User: The target is an acyl carrier protein from Bacteroidota: MDTIITQTEQLRSFISEITFKEIDEITEDTLLFEEGVFDSLGFLSLISFISENFGIEVENDELNEENFQSIKSVISFISKKKNVLE

The starting design is a 91-residue minibinder: SPEEEEAAARALEAAREAREVIGELRRLLRVGRRNREEALREAREIERGAKTPAAQVLVFAWMLFLGRGDFERARRQVDIVEGYAEEIEAQ

The predicted pose of the binder on its target:
Amino acid sequence: MDTIITQTEQLRSFISEITFKEIDEITEDTLLFEEGVFDSLGFLSLISFISENFGIEVENDELNEENFQSIKSVISFISKKKNVLE
Amino acid sequence: SPEEEEAAARALEAAREAREVIGELRRLLRVGRRNREEALREAREIERGAKTPAAQVLVFAWMLFLGRGDFERARRQVDIVEGYAEEIEAQ
């Protein structure tokens, strides 16, 4: 029952926590890999966070730049996955 | 607890697969210095065979940075995941 706004804030908060960046440095358009936000462990933690908090499984063929390049991309992906599961 | 034991077993399986993939990706870094497209082609085969999330994420991040010509960041992904695997295996 999460809204897009709630999901966005949950993701921003999580990413701020694991990267030690200030939350206002992280917008929904921030490019997660190009701006040095993530490494592999950060990304693995994000996948686990998504699974645990949004109840979806990220398939191997869904691990791509289109789905994960930014918070906006991740939100879009989560929304699509939840609609399919219904 | 059974859930904790099952989670630990999955972590060890992920660490084991990550170790295998790490070795392959280190070799492909050397290949990629001479021929980046060849290294990416071989990495795609590893990606298709990866079964655990740790291996899948590692190959994805490695290919992302190598495809951009960022060999140093690609190498760092391997080193970071190796540390993760070693910590799990030491338990």
């Amino acid at each position: 029952m999460d809204t897009i706004i709630t999901q966005t804030e949950q993701l921003r908060s999580f990413i701020s926590e694991i990267t030690f960046k200030e939350i206002d440095e992280i917008t929904e358009d921030t490019l997660l890999f190009e701006e040095g936000v993530f490494d592999s462990l950060g990304f693995l933690s994000l996948i686990s966070f998504i699974s645990e908090n949004f109840g979806i499984e990220v398939e191997n063929d869904e691990l791509n730049e289109e789905n994960f390049q930014s918070i906006k991309s991740v939100i879009s992906f989560i929304s699509k996955k939840k609609n399919v599961l219904e | 607890s059974p859930e904790e034991e099952e989670a630990a077993a999955r972590a060890l399986e992920a660490a084991r697969e990550a170790r295998e993939v790490i070795g392959e990706l280190r070799r492909l870094l050397r290949v990629g210095r001479r021929n980046r497209e060849e290294a990416l082609r071989e990495a795609r085969e590893i990606e298709r065979g990866a079964k655990t999330p740790a291996a899948q994420v590692l190959v994805f991040a490695w290919m992302l940075f190598l495809g951009r010509g960022d060999f140093e960041r690609a190498r760092r992904q391997v080193d970071i995941v190796e540390g993760y695997a070693e910590e799990i295996e030491a338990q």

How does it sit on the target?

Advisor: The structures and binding changes here all come from a computational model, and none is measured. The binder's third helix lays V57, F60, L64 and F65 across a largely hydrophobic patch that includes target F33, F43, L44 and L63, while its R68 pairs with target E34 and E65. On the fourth helix, Q77 hydrogen-bonds to target S40, and the binder's I80 and Y84 rest against target L41. The second helix holds target N60 through a backbone hydrogen bond.

Each round makes substitutions in the working design, the best binder so far, and is compared with it.

User: Would you expect F60L to loosen the binder's hold?

Advisor: Yes, the predicted hold loosens. Binder F60 lies against target F33, F43, L63, N64 and E65, and with leucine the model finds no reliable placement. In this design, the ring may fill that space better.

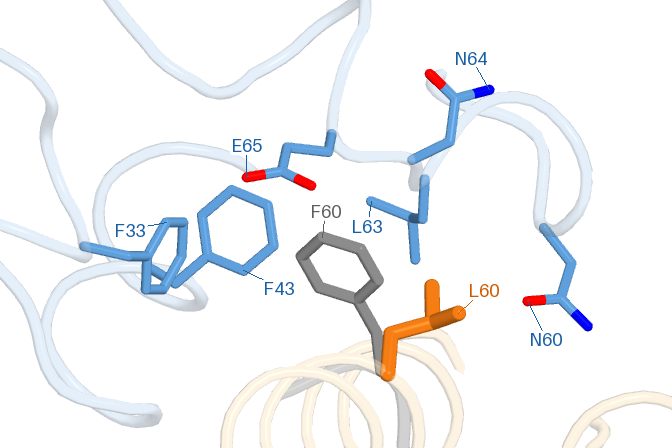
F60L laid onto the earlier pose, with the old side chain gray, the new one orange, and target F33, F43, N60, L63, N64 and E65 blue. Dashes in these pictures mark polar contacts in a single prediction; only those that persist from model to model count as bonds in the text.

User: Can you tell me whether Y84A damages the interface?

Advisor: Yes, binding is predicted to suffer. The tyrosine covers target L41 and L44, which alanine is probably too short to do, though the variant's position is uncertain.

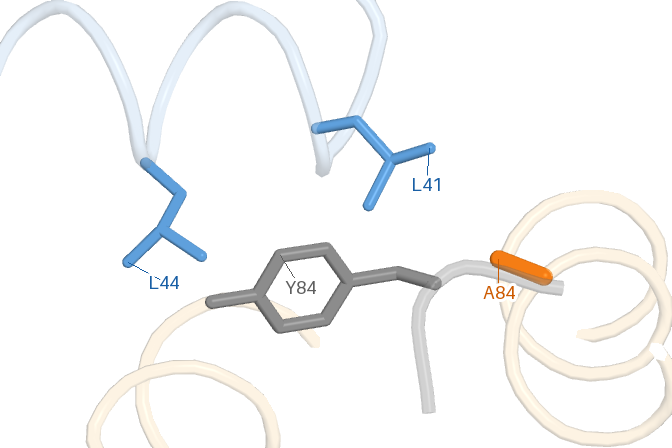
Y84A beside target L41 and L44.

User: Does L58G/L64K make the binder stickier in the model?

Advisor: No, it is predicted to be about equally sticky, so neither substitution is kept. Binder position 58 only grazes target S40 either way. At binder position 64, packing against target F33 and E65 gives way to salt bridges with target E34 and E65, while binder R68 loses its bridge to target E34. Contacts around target N60 and L63 also rearrange, and the gains and losses may cancel.

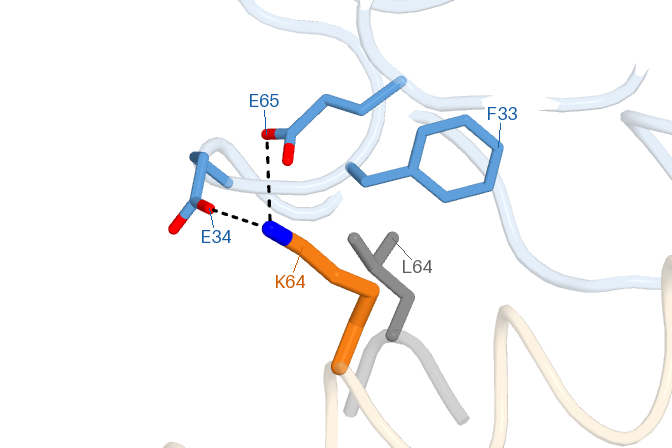
L64K beside target F33, E34 and E65.

User: How would F60Y change engagement with the target?

Advisor: It weakens the predicted engagement. Tyrosine keeps the ring but adds a hydroxyl, which may be costly to bury near target F33, F43 and L63. There is no dependable structure to confirm that.

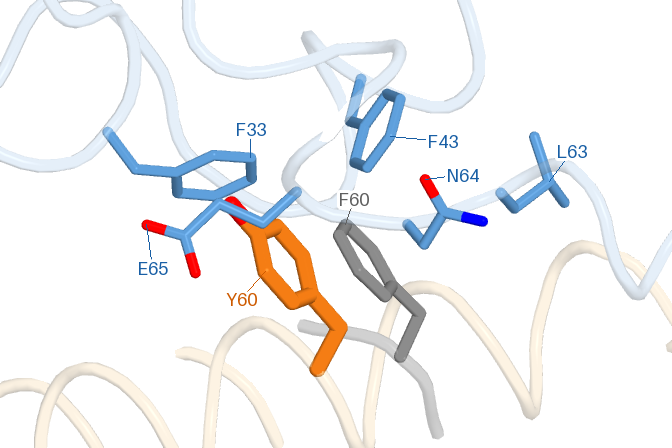
F60Y among target F33, F43, L63, N64 and E65.

User: Would you expect V57I to loosen the hold?

Advisor: Yes, the modelled hold loosens. Binder V57 sits against target S40, F43 and L44, and the isoleucine variant has no clear placement. Its extra carbon may crowd a tight spot.

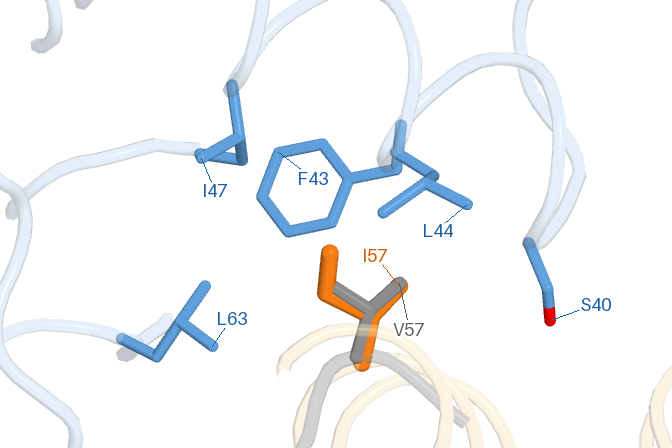
V57I with target S40, F43, L44, I47 and L63.

User: Can you tell me whether V57A damages the interface?

Advisor: It does not: predicted binding benefits greatly, and V57A enters the working design. Alanine gives up target S40 but still meets target F43 and L44. Target N60 gains backbone hydrogen bonds with binder R48 and A50, and binder Q56 switches from packing against it to hydrogen-bonding with it. Given the isoleucine result, a smaller side chain probably lets the helix seat better.

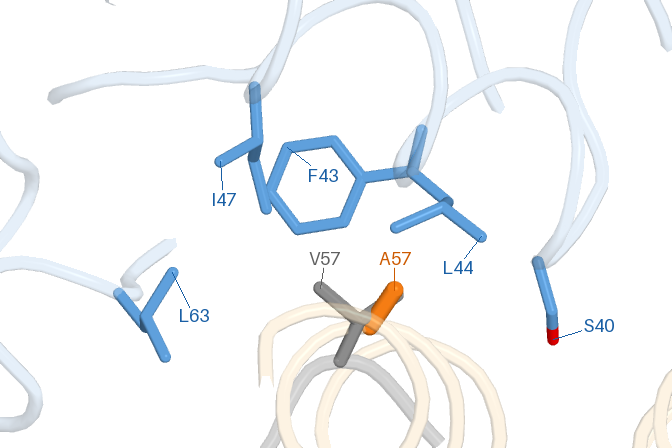
V57A with target S40, F43, L44, I47 and L63.

User: Is Q77M predicted to make the binder stickier?

Advisor: No, it is predicted to be far less sticky. Binder Q77 touches target D39 and hydrogen-bonds to both the backbone and side chain of target S40. Methionine lacks the amide that makes those bonds, which may be why the model cannot place the variant with confidence.

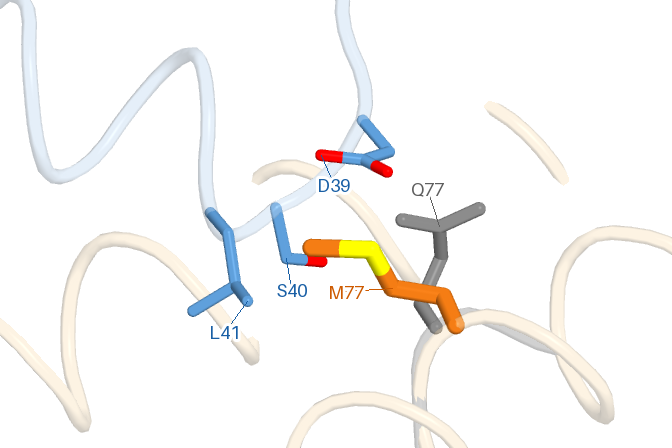
Q77M laid onto the earlier pose, beside target D39, S40 and L41.

User: How would P53I change engagement?

Advisor: It sharply weakens the computed engagement. Binder P53 only brushes target L44 and I47, and the variant has no trustworthy pose, so the contacts do not explain a loss this large.

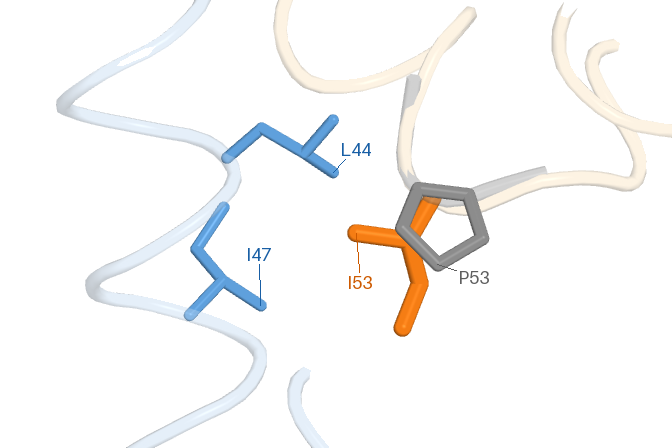
P53I near target L44 and I47.

User: Would you expect E47L to loosen the hold?

Advisor: No, the predicted hold tightens, and E47L is carried forward. The backbone hydrogen bond to target N60 remains, and leucine adds packing against target L63. A nonpolar side chain plausibly suits that hydrophobic neighbor better than a charged one.

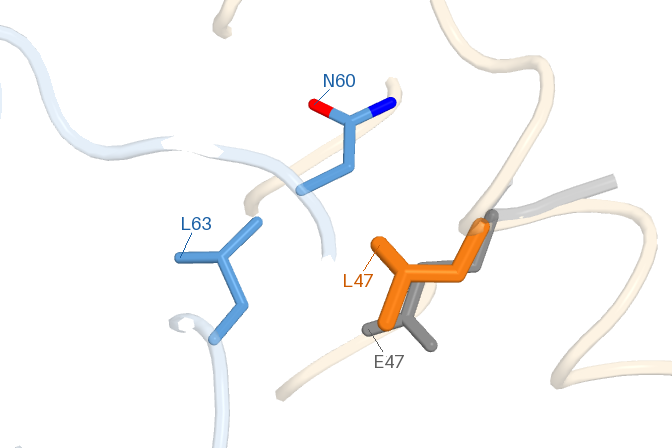
E47L beside target N60 and L63.

User: Can you say whether Q77T damages the interface?

Advisor: Yes, predicted binding suffers badly. Threonine touches target S40 but loses the hydrogen bonds to it and the contact with target D39. Binder F65, R68 and I80 also lose their packing against target F33, E34 and D39, respectively. Taken with methionine, this suggests the site needs glutamine's reach as well as its polarity.

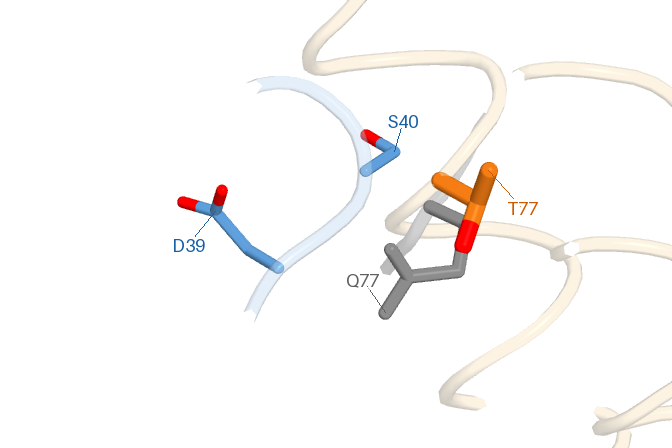
Q77T beside target D39 and S40.

User: Does L64I make the modelled binder stickier?

Advisor: Yes, it is predicted to be stickier, and L64I joins the working design. Isoleucine meets target F33 and E65 just as leucine does. Its branching may fit better, but the contacts alone do not account for the gain.

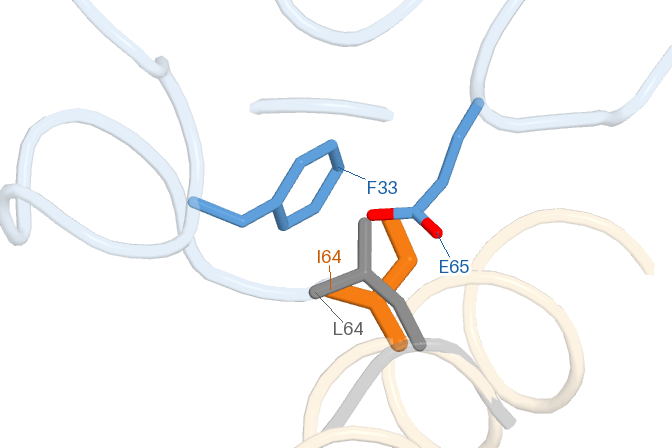
L64I beside target F33 and E65.

User: How would I80L change engagement?

Advisor: It leaves predicted engagement about the same, so binder I80 stays. Both side chains lie against target D39 and L41, and binder Q77 picks up packing against target S40 without a clear benefit. This spot seems to accept either shape.

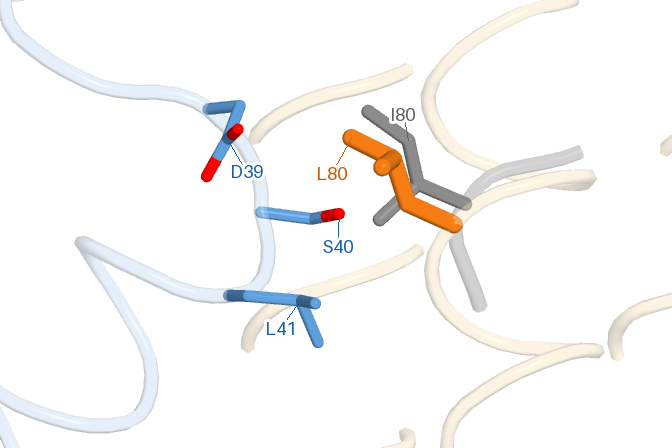
I80L beside target D39, S40 and L41.

User: Would you expect R48E to loosen the hold?

Advisor: No, the expected hold is essentially unchanged, and binder R48 stays. Either residue makes a backbone hydrogen bond to target N60. That bond does not use the binder's side chain, which probably explains why reversing the charge matters little.

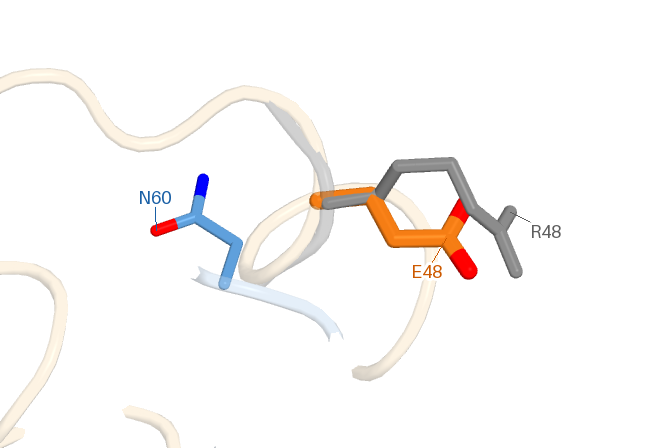
R48E near target N60.

User: Can you tell me whether P53K/F60T damages the interface?

Advisor: It does not: predicted binding benefits, and both substitutions are kept. Where proline only skims target L44, binder K53 lies along target I47 and S48 and forms a salt bridge with target E57. Binder T60 retains target F43 and L63 but gives up target F33, N64 and F68, and binder A61 also leaves target F33.

The lysine's new contacts may offset the lost ring, or the smaller threonine may suit a design that now carries A57. Neither substitution is tried alone, so the credit belongs to the pair.

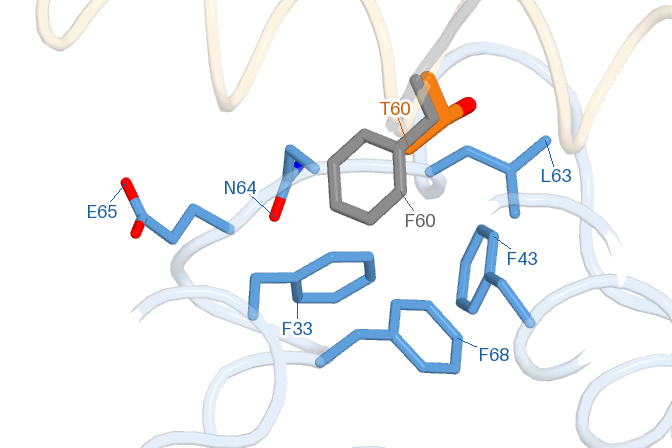
F60T among target F33, F43, L63, N64, E65 and F68.

User: Is Q56F/Y84I predicted to make the binder stickier?

Advisor: No, it is predicted to be much less sticky. Binder Q56 hydrogen-bonds to target N60 and packs against it and target L63, while binder Y84 rests on target L41. Phenylalanine cannot make that bond, and isoleucine has less reach than tyrosine. Either or both could be responsible, and the variant's placement is too uncertain to tell.

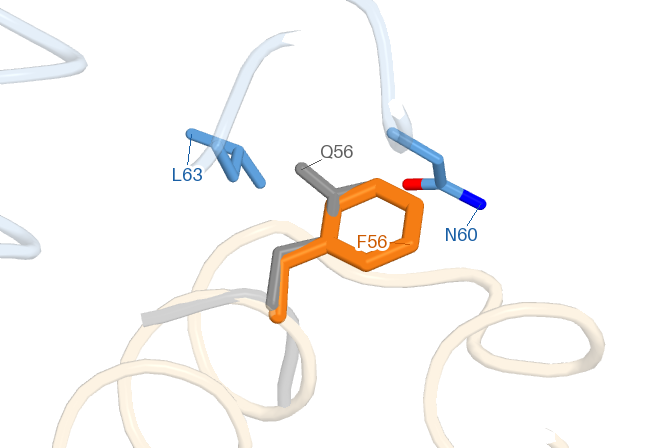
Q56F beside target N60 and L63.

User: How would G83A change engagement?

Advisor: It leaves modelled engagement about unchanged, so binder G83 stays. Alanine generally favors a helix more than glycine does, but neither makes lasting contact with the target here.

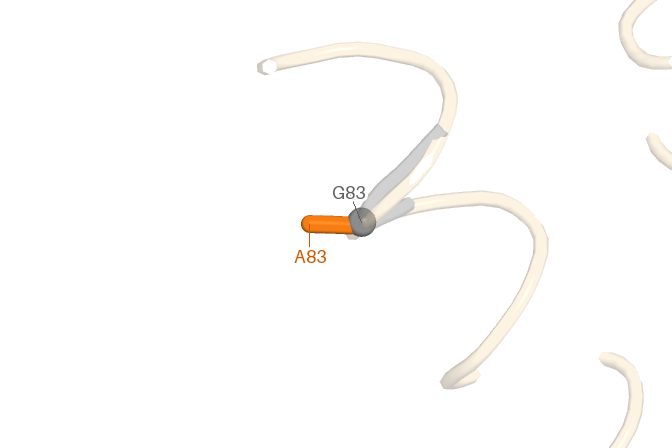
G83A, with no target residue close enough to be drawn.

User: Which design ranks best overall?

Advisor: The working design carrying E47L/P53K/V57A/F60T/L64I, which has a confidently modelled interface and is predicted to bind far better than the start. Its sequence is: SPEEEEAAARALEAAREAREVIGELRRLLRVGRRNREEALREAREILRGAKTKAAQALVTAWMIFLGRGDFERARRQVDIVEGYAEEIEAQ

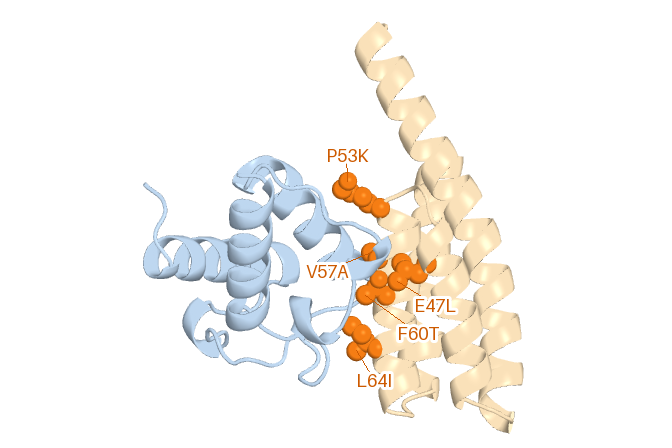
The whole final complex, with the target pale blue, the binder pale orange and the side chains that differ from the start as orange spheres.

User: What does this target want from a binder?

Advisor: The predictions favor closely fitted hydrophobic packing bordered by specific polar contacts. At the center, they prefer a small alanine at binder position 57, facing target F43 and L44. Around it, they favor nonpolar side chains, with binder L47 against target L63 and binder I64 against target F33. Target L41 is covered by binder Y84 and by either isoleucine or leucine at binder position 80.

Among the polar contacts, they favor binder Q77, whose amide reaches target S40, and hydrogen bonds to target N60 from binder Q56 and the backbone at binder positions 47, 48 and 50. Positive side chains meet the acidic rim, with binder R68 pairing with target E34 and E65, and binder K53 with target E57. The binder's K53 and T60 are supported only together.

In the binder, the predictions argue against extra bulk at 57, methionine or threonine at 77, isoleucine at 53, alanine at 84 and the Q56F/Y84I pair. Position 60 needs to be judged in context: leucine and tyrosine both lower predicted binding in the starting design, yet the best design does without the phenylalanine ring.